# Substitutions in a nanobody against RelE

The target, addiction module toxin RelE: MMSFKLFDYRAPSGQNDFKAWTKTLQPAQRSKLNAKLDMLKMLGDALLPQVLTGTDTAGIYKLRVKGNVQLRPMLCSGPINVDREFTLLLGAVEVGGTLKPKNAAAIAAGRKDEVRSDPDKRRIDHERVS

The starting nanobody, numbered sequentially along its chain: QVQLVESGGRLVQTGGSLRLSCAASGDISRIIAMGWFRQAPGKEREFVAAIYIRGGTTYYADSVAGRFTISRDNAKNTVALQMNSLKPEDTAIYYCAAFMRRPSRPRERYWGQGTQVTVSS

The two are predicted to dock like this:
């Protein structure tokens, strides 16, 4: 059993946007993403600051996944149990030093607030895409 | 509680190789992963490599991928870091770390005292 549990943000529609984003990735890139998510579950904040990196938005982190496309999943600790959980909030990429979407951290912060307010409806156990 | 003892750090020339070793004792049945981190003067500690104890899956920082290899010795409680093609920027104190399957508290993890690796021009 890993040290940390992962959740995905769940939209009001019921959609798991992170899962949908992951399905768009090429298999090799998805494999690298899944390896980094396994590292996160095992090592958590020990991955700071290089693999897990802060953003300009407090409480929002990005996970650095190298590949043909530089993946930057946006996530937070908790927000329900900050000591044992991470929530994956938004799939993003970095192109030329710029996040896509550009406001990825702000979007993630809003989603974090939604999860904090209504965890039963706004998050789901992480759904791995192989 | 877990005790970690590192060995093997020394001065080597650029392009050289070095092997670090880390032996674990104590509550070793709860260790899920072991790894290496490093800290250069004036920099934050950074992840280098990790290995899952049961499956043997390995992970590397991008800066060392292809040059460093983490392995588990035939002695079950020992991990090693083979460092090849060393560069001056690899100069750091290298710390062994152990991560627990069922931590008794959040972020329960154990660190060695560190071993100095210096790579000269």
């Amino acid at each position: 059993m890993m040290s940390f549990k992962l959740f995905d943000y769940r939209a009001p529609s019921g959609q798991n946007d992170f899962k949908a984003w992951t399905k768009t990735l090429q298999p090799a890139q998805r494999s690298k993403l899944n390896a980094k998510l396994d590292m996160l579950k095992m090592l958590g904040d020990a991955l700071l600051p290089q693999v897990l990196t802060g953003t300009d938005t407090a409480g929002i982190y990005k996970l650095r996944v190298k590949g043909n496309v530089q993946l930057r999943p946006m996530l937070c600790s908790g927000p329900i149990n900050v000591d044992r959980e991470f929530t994956l909030l938004l799939g993003a990429v970095e192109v030329g030093g710029t996040l896509k979407p550009k406001n990825a951290a702000a979007i993630a912060a809003g989603r974090k607030d939604e999860v904090r307010s209504d965890p039963d409806k706004r998050r789901i156990d992480h759904e791995r895409v192989s | 509680q877990v005790q970690l003892v590192e060995s093997g750090g020394r001065l080597v020339q650029t392009g050289g190789s070095l092997r670090l070793s880390c032996a674990a004792s104590g509550d070793i049945s709860r260790i899920i992963a072991m790894g290496w981190f490093r800290q250069a003067p004036g920099k934050e500690r950074e992840f280098v490599a990790a290995i899952y104890i049961r499956g043997g899956t390995t992970y590397y920082a991008d800066s060392v991928a292809g040059r460093f290899t983490i392995s588990r010795d035939n002695a079950k409680n020992t991990v090693a870091l083979q460092m090849n093609s060393l560069k001056p920027e690899d100069t750091a104190i290298y710390y062994c770390a152990a991560f627990m399957r069922r931590p008794s508290r959040p972020r329960e993890r154990y660190w060695g005292q560190g071993t100095q690796v210096t790579v000269s021009s």

All structures here come from modelling, and the effects on binding are predicted from them rather than measured.

## Design 1: R109F

Which ranks as the stronger binder, R109F or the starting design?

The starting design is predicted to bind far more strongly. Its Arg109, in CDR3, forms a salt bridge with target Asp45 and a hydrogen bond to the backbone of target Leu43. Phenylalanine can supply neither, which may be why the variant has no reliable modelled position on the target.

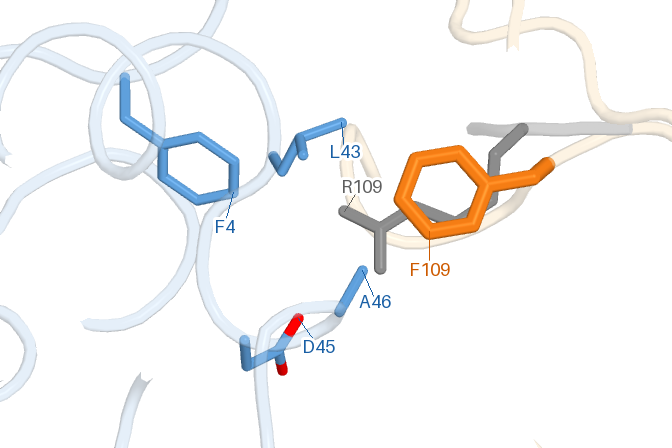
R109F beside target Leu43 and Asp45, with the old side chain in gray, the new one in orange and target residues in blue. Dashes in these pictures mark polar contacts in a single prediction; the text follows the consensus of the predictions, so the two can differ.

## Design 2: T57R and R105E

In which direction do T57R and R105E together shift affinity?

Neither; predicted affinity is about the same, and the pair is not kept. In CDR2, Thr57 has no stable contact, while Arg57 forms a salt bridge with target Asp38 but also sits near target Arg128, so attraction and repulsion may cancel. CDR3 position 105 only grazes target Arg84 with either charge.

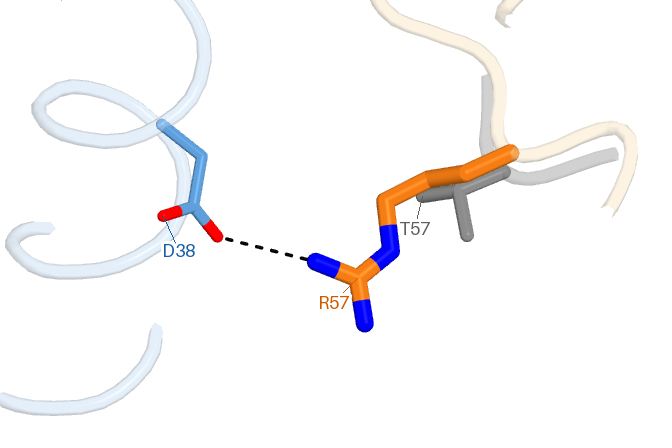
T57R with target Asp38.

## Design 3: R107I

Does R107I weaken or strengthen the binder's grip?

It greatly weakens the predicted grip. Arg107, in CDR3, lies against target Asp45, forms salt bridges with it and target Asp83, and hydrogen bonds to the backbone of target Val82. Isoleucine offers no charge or side-chain hydrogen bond. The variant cannot be placed with confidence, suggesting that nothing in this sequence makes up for the loss.

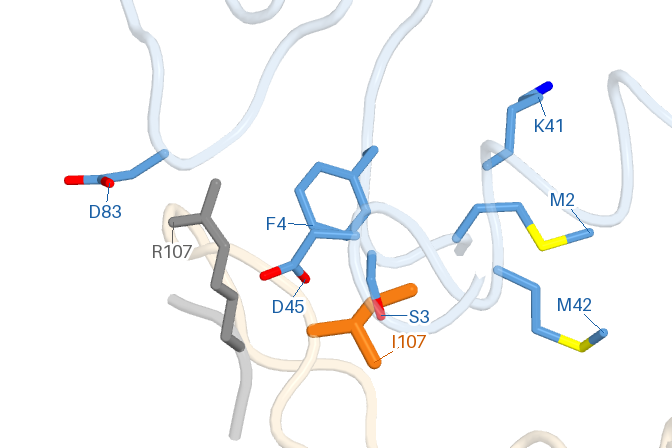
R107I laid onto the earlier design's pose, with target Phe4, Asp45 and Asp83.

## Design 4: F99L

Would you keep F99L or drop it?

Drop it; predicted binding suffers badly. Phe99, in CDR3, rests against Leu43 and Ala46 on a helical part of the target. Leucine is also hydrophobic, yet gives no dependable complex, so the size or flat shape of the ring probably matters.

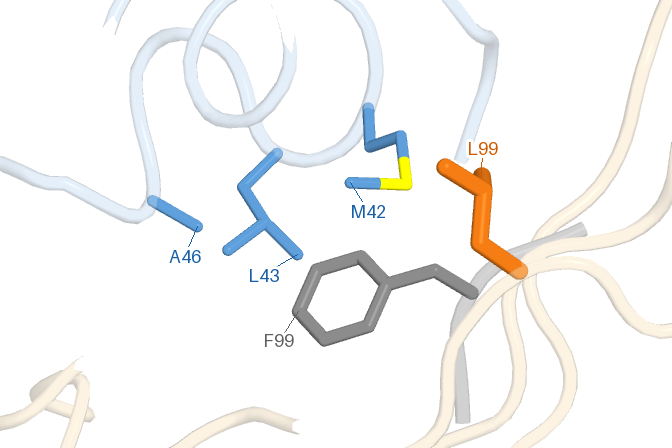
F99L with target Met42, Leu43 and Ala46.

## Design 5: R107G

How does R107G rank against the best design so far?

The best design so far, still the starting one, is predicted to be far stronger. Glycine removes the side chain that pairs with target Asp45 and Asp83, and it may also loosen CDR3. No convincing binding arrangement emerges.

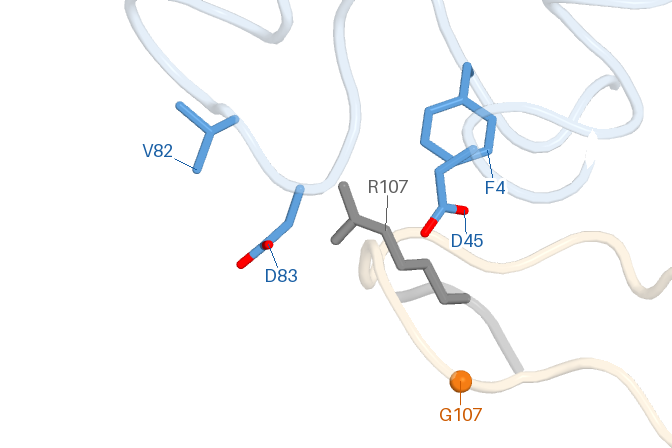
R107G laid onto the earlier design's pose, with target Asp45, Val82 and Asp83.

## Design 6: R109W

Which way does R109W move affinity?

Downward; predicted affinity drops sharply. Tryptophan can donate a hydrogen bond, but it cannot replace the arginine's salt bridge to target Asp45. With the variant's placement uncertain, the lost charge is a plausible cause.

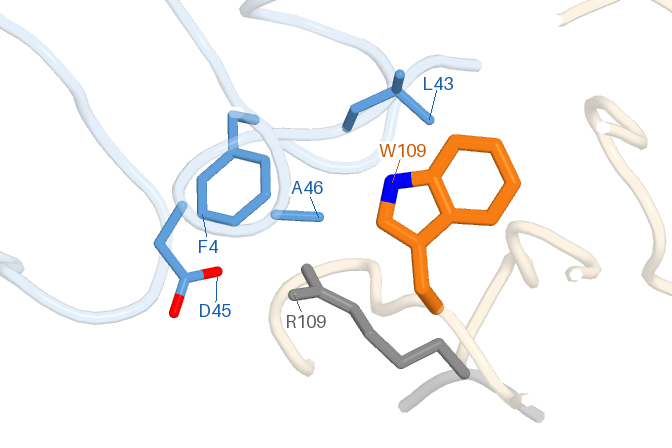
R109W laid onto the earlier design's pose, with target Leu43 and Asp45.

## Design 7: R109P

Does R109P tighten or loosen the hold on the target?

It loosens the predicted hold greatly, leaving no well-defined complex. Proline gives up the arginine's links to target Leu43 and Asp45 and also restricts the binder's backbone. Phenylalanine, tryptophan and proline all fare poorly here, which points to the loss of arginine as the shared problem.

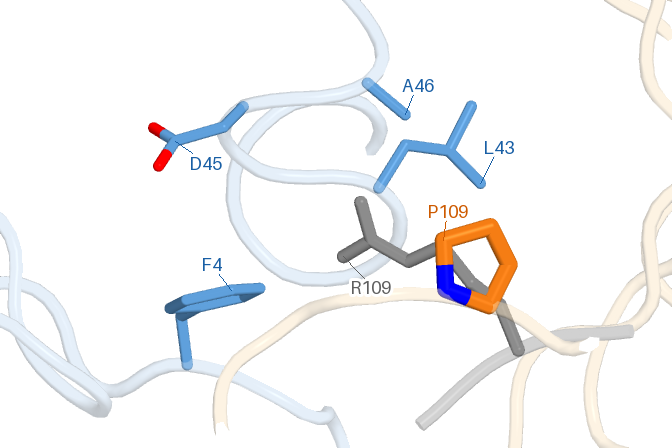
R109P with target Leu43, Asp45 and Ala46.

## Design 8: R101S and R107I

Should the pair R101S and R107I be kept or dropped?

Dropped; binding is predicted to be far worse. In CDR3, the pair removes both the arginine lying against target Met1 and the one bridging target Asp45 and Asp83, and no trustworthy pose remains. R107I alone is already very damaging in this background, so the effect of R101S is unknown.

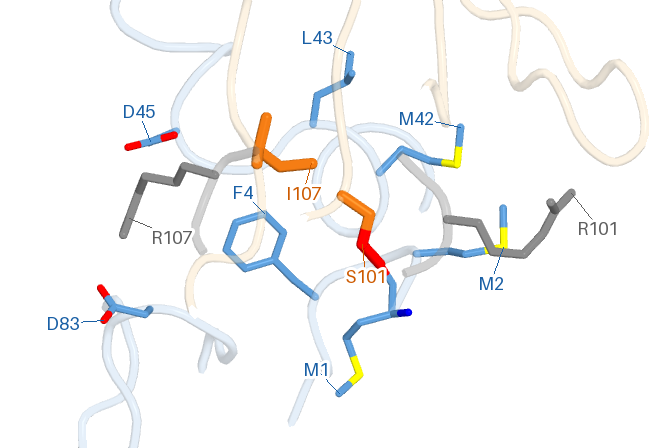
R101S and R107I with target Met1, Asp45 and Asp83.

## Design 9: I32V

Which binds more strongly, I32V or the best design so far?

Neither; they look equivalent in the prediction, and Ile32 stays. This CDR1 residue only brushes target Met1 and Met2, and valine still brushes Met1. Trimming so light a contact apparently costs little.

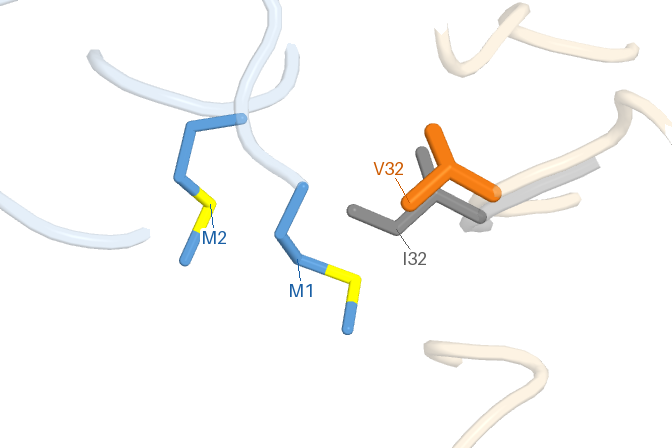
I32V with target Met1 and Met2.

## Design 10: P103V

Does P103V send affinity up or down?

Down; computed affinity falls steeply, and the binder's position becomes uncertain. Pro103 makes only glancing contact with target Ser3 and Arg84, so its contacts do not explain the result. Its rigid ring may help hold CDR3 in shape.

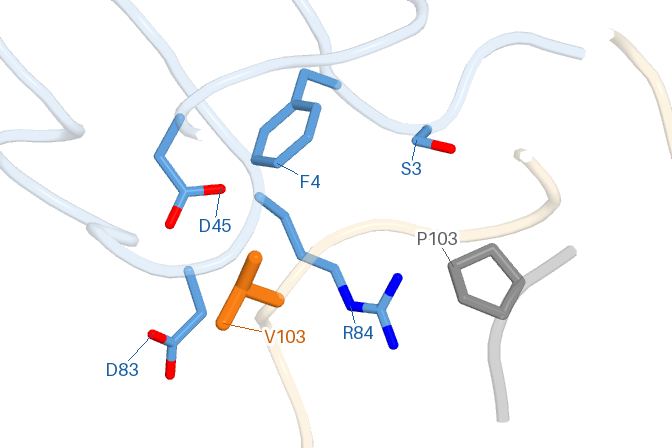
P103V laid onto the earlier design's pose, with target Ser3 and Arg84.

## Design 11: I32V and F99H

Do I32V and F99H together strengthen or weaken the grip?

They weaken the predicted grip severely, with no reliable complex to inspect. I32V alone changes little, so F99H is the likelier cause. Histidine keeps a flat ring, but a smaller, more polar one that probably suits target Leu43 and Ala46 poorly.

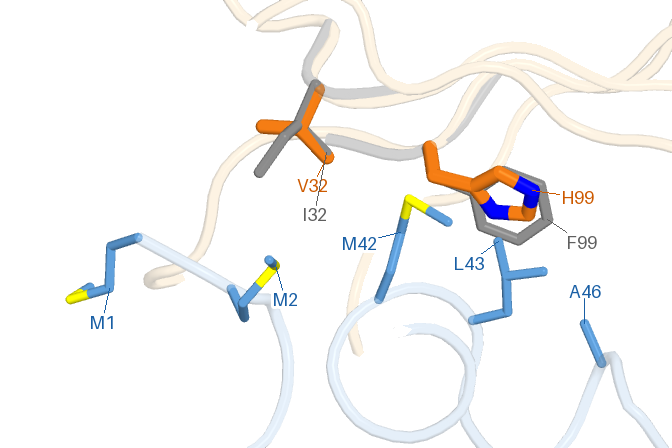
I32V and F99H laid onto the earlier design's pose, with target Met1, Met2, Leu43 and Ala46.

## Design 12: A50F and R107E

Would you keep or drop A50F with R107E?

Drop them; predicted binding suffers heavily, and the pose is unresolved. Glu107 would bring negative charge toward target Asp45 and Asp83. In CDR2, Ala50 scarcely reaches target Leu43, and phenylalanine might crowd that spot. Either substitution, or both, could be responsible.

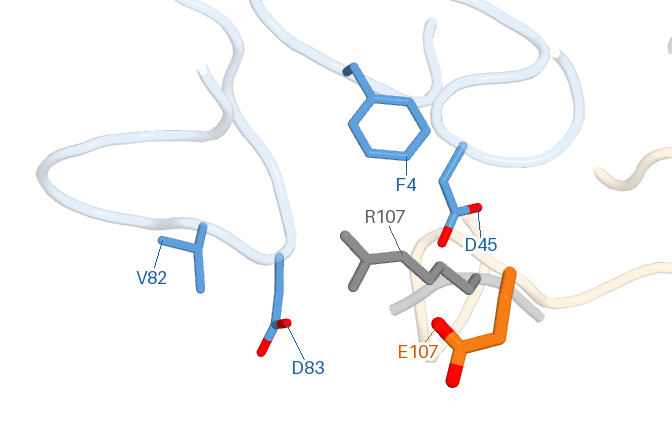
R107E with target Asp45, Val82 and Asp83.

## Design 13: F99I and R107K

Where does F99I with R107K rank against the best design so far?

Far below it in predicted binding, with no clear docking position. Ile99 lacks the ring that covers target Leu43 and Ala46. Lys107 keeps a positive charge for the target's aspartates but lacks arginine's broad, forked hydrogen-bonding group. Their effects cannot be separated, though F99L suggests that losing the ring could suffice.

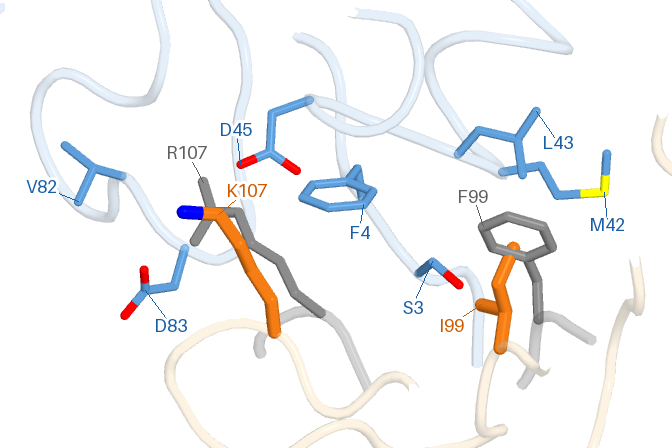
F99I and R107K with target Leu43, Asp45 and Asp83.

## Design 14: Y59I

In which direction does Y59I shift affinity?

Downward; a large drop is predicted. Tyr59, in CDR2, lies across Ala35, Met39 and Met42 on a target helix. The shorter, branched isoleucine probably cannot span these successive turns, and the variant finds no convincing fit.

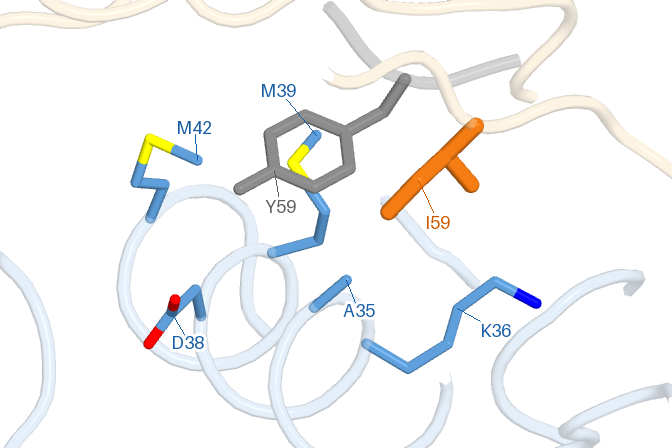
Y59I with target Ala35, Met39 and Met42.

## Design 15: Y52D

Does Y52D weaken or strengthen the hold on the target?

It strengthens the predicted hold, and this becomes the best design so far. Tyr52, in CDR2, touches target Met42 and hydrogen bonds to the backbone of target Asp38. Asp52 keeps the Met42 contact and loses the hydrogen bond, so the contacts do not account for the gain.

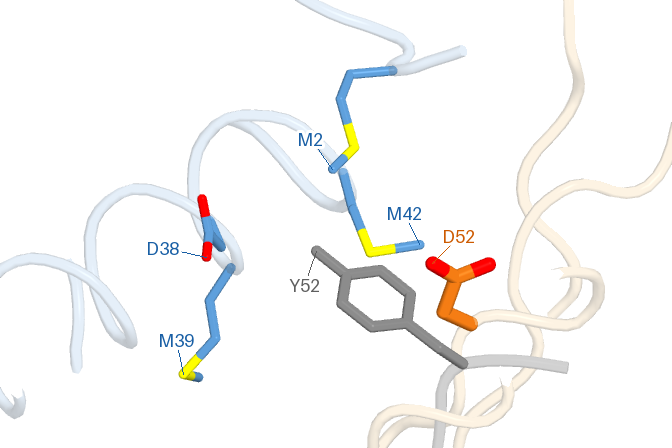
Y52D with target Asp38 and Met42.

## Design 16: I32Y and R107I

With Asp52 now in the binder, would you keep or drop I32Y with R107I?

Keep them; predicted binding improves, and both join Y52D in the best design so far. Ile32 rests on target Met2 and Ser3 in the preceding design, whereas Tyr32 contacts target Ser3 and Met42 and hydrogen bonds to the Met42 backbone. Ile107 exchanges the arginine's salt bridges to target Asp45 and Asp83 for packing against target Ser3, Phe4 and Arg84.

Other CDR3 contacts shift too. Binder Met100 and Pro103 lose backbone hydrogen bonds to target Ser3 and Arg84, respectively. Binder Arg105 gains one to Arg84, and binder Arg101 comes close to that residue's like charge.

R107I alone is very harmful in the starting sequence, so its effect depends on its surroundings. Tyr32 may provide an anchor that lets CDR3 settle differently.

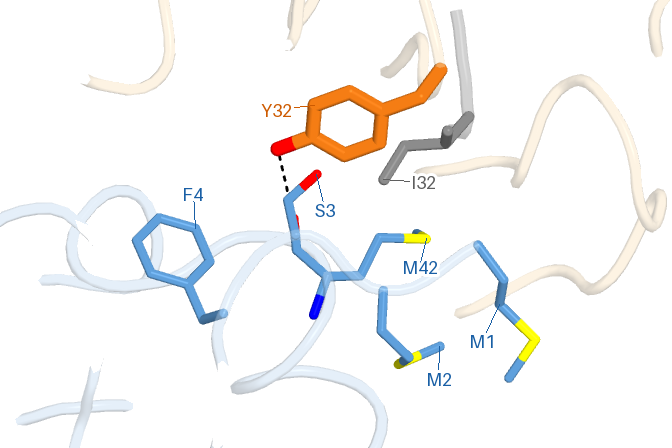
I32Y with target Met2, Ser3 and Met42.

## Design 17: D52W

Which ranks higher, D52W or the best design so far?

The best design so far is predicted to bind more strongly, so Asp52 stays. It now lies against target Met1, while Trp52 contacts target Met42 instead, and binder Ala50 gains a Met42 contact too. These contacts do not explain the decline, though tryptophan's bulk may be awkward here.

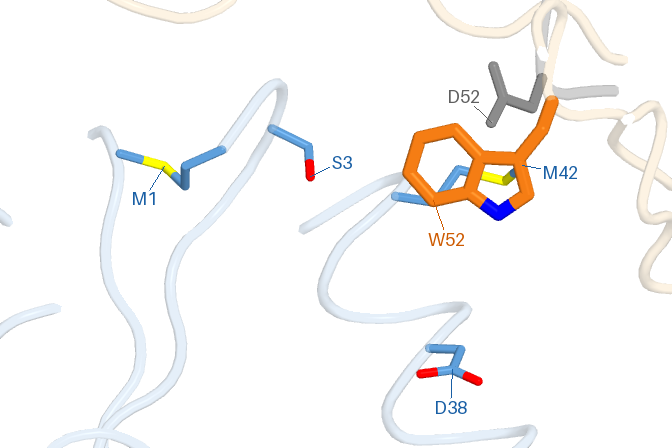
D52W with target Met1 and Met42.

## Design 18: D52Y

Which way does D52Y move affinity?

Neither way; predicted affinity is essentially unchanged, and Asp52 is retained. Tyr52 keeps the contact with target Met1 and adds target Met42, which gains a contact with binder Ala50 but loses its packing with binder Tyr32. These changes may offset one another.

Aspartate's earlier advantage thus depends on the background. This variant also differs from design 3 only by I32Y, which points to Tyr32 as the reason Ile107 is tolerated.

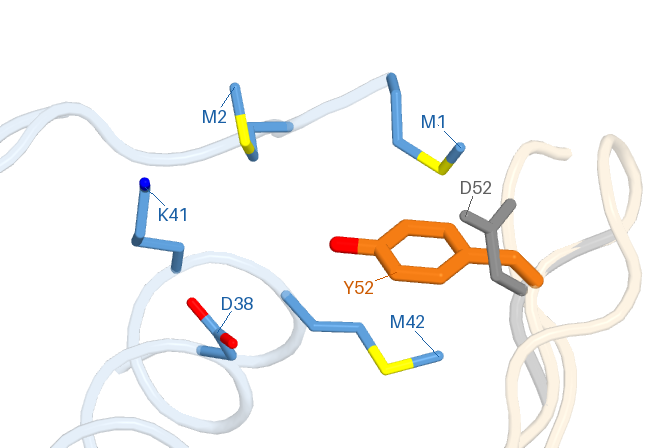
D52Y with target Met1 and Met42.

## The final design and what the target wants

Design 16 is the best overall. It carries I32Y, Y52D and R107I, has a confidently modelled interface, and is predicted to bind far better than the starting nanobody.

Its sequence: QVQLVESGGRLVQTGGSLRLSCAASGDISRIYAMGWFRQAPGKEREFVAAIDIRGGTTYYADSVAGRFTISRDNAKNTVALQMNSLKPEDTAIYYCAAFMRRPSRPIERYWGQGTQVTVSS

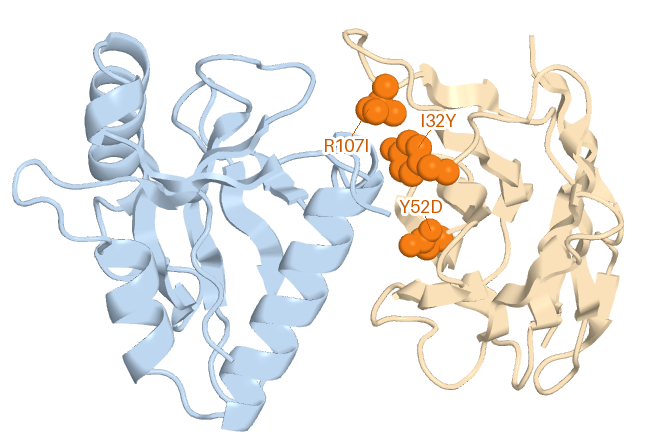
The whole final complex, with the target in pale blue, the binder in pale orange and the side chains that differ from the start as orange spheres.

The predictions favor aromatic side chains against the target's largely hydrophobic helical surface: binder Phe99 on target Leu43 and Ala46, binder Tyr59 on target Met39 and Met42, and binder Tyr32 on target Met42, with a hydrogen bond to its backbone. Framework Phe37 and Phe47 cover the same surface, although no substitution tests them.

In CDR3, the predictions favor Arg109 opposite target Asp45 and proline at 103. Binder position 107 does best as arginine in the starting background, while isoleucine against target Phe4 works when Tyr32 accompanies it. With that pair present, binder position 52 accepts aspartate or tyrosine.

The predictions argue against aliphatic replacements for the binder's rings at 59 and 99, removing Arg109 or Pro103, placing tryptophan at 52, and giving up the salt bridges of Arg107 without support elsewhere in the interface.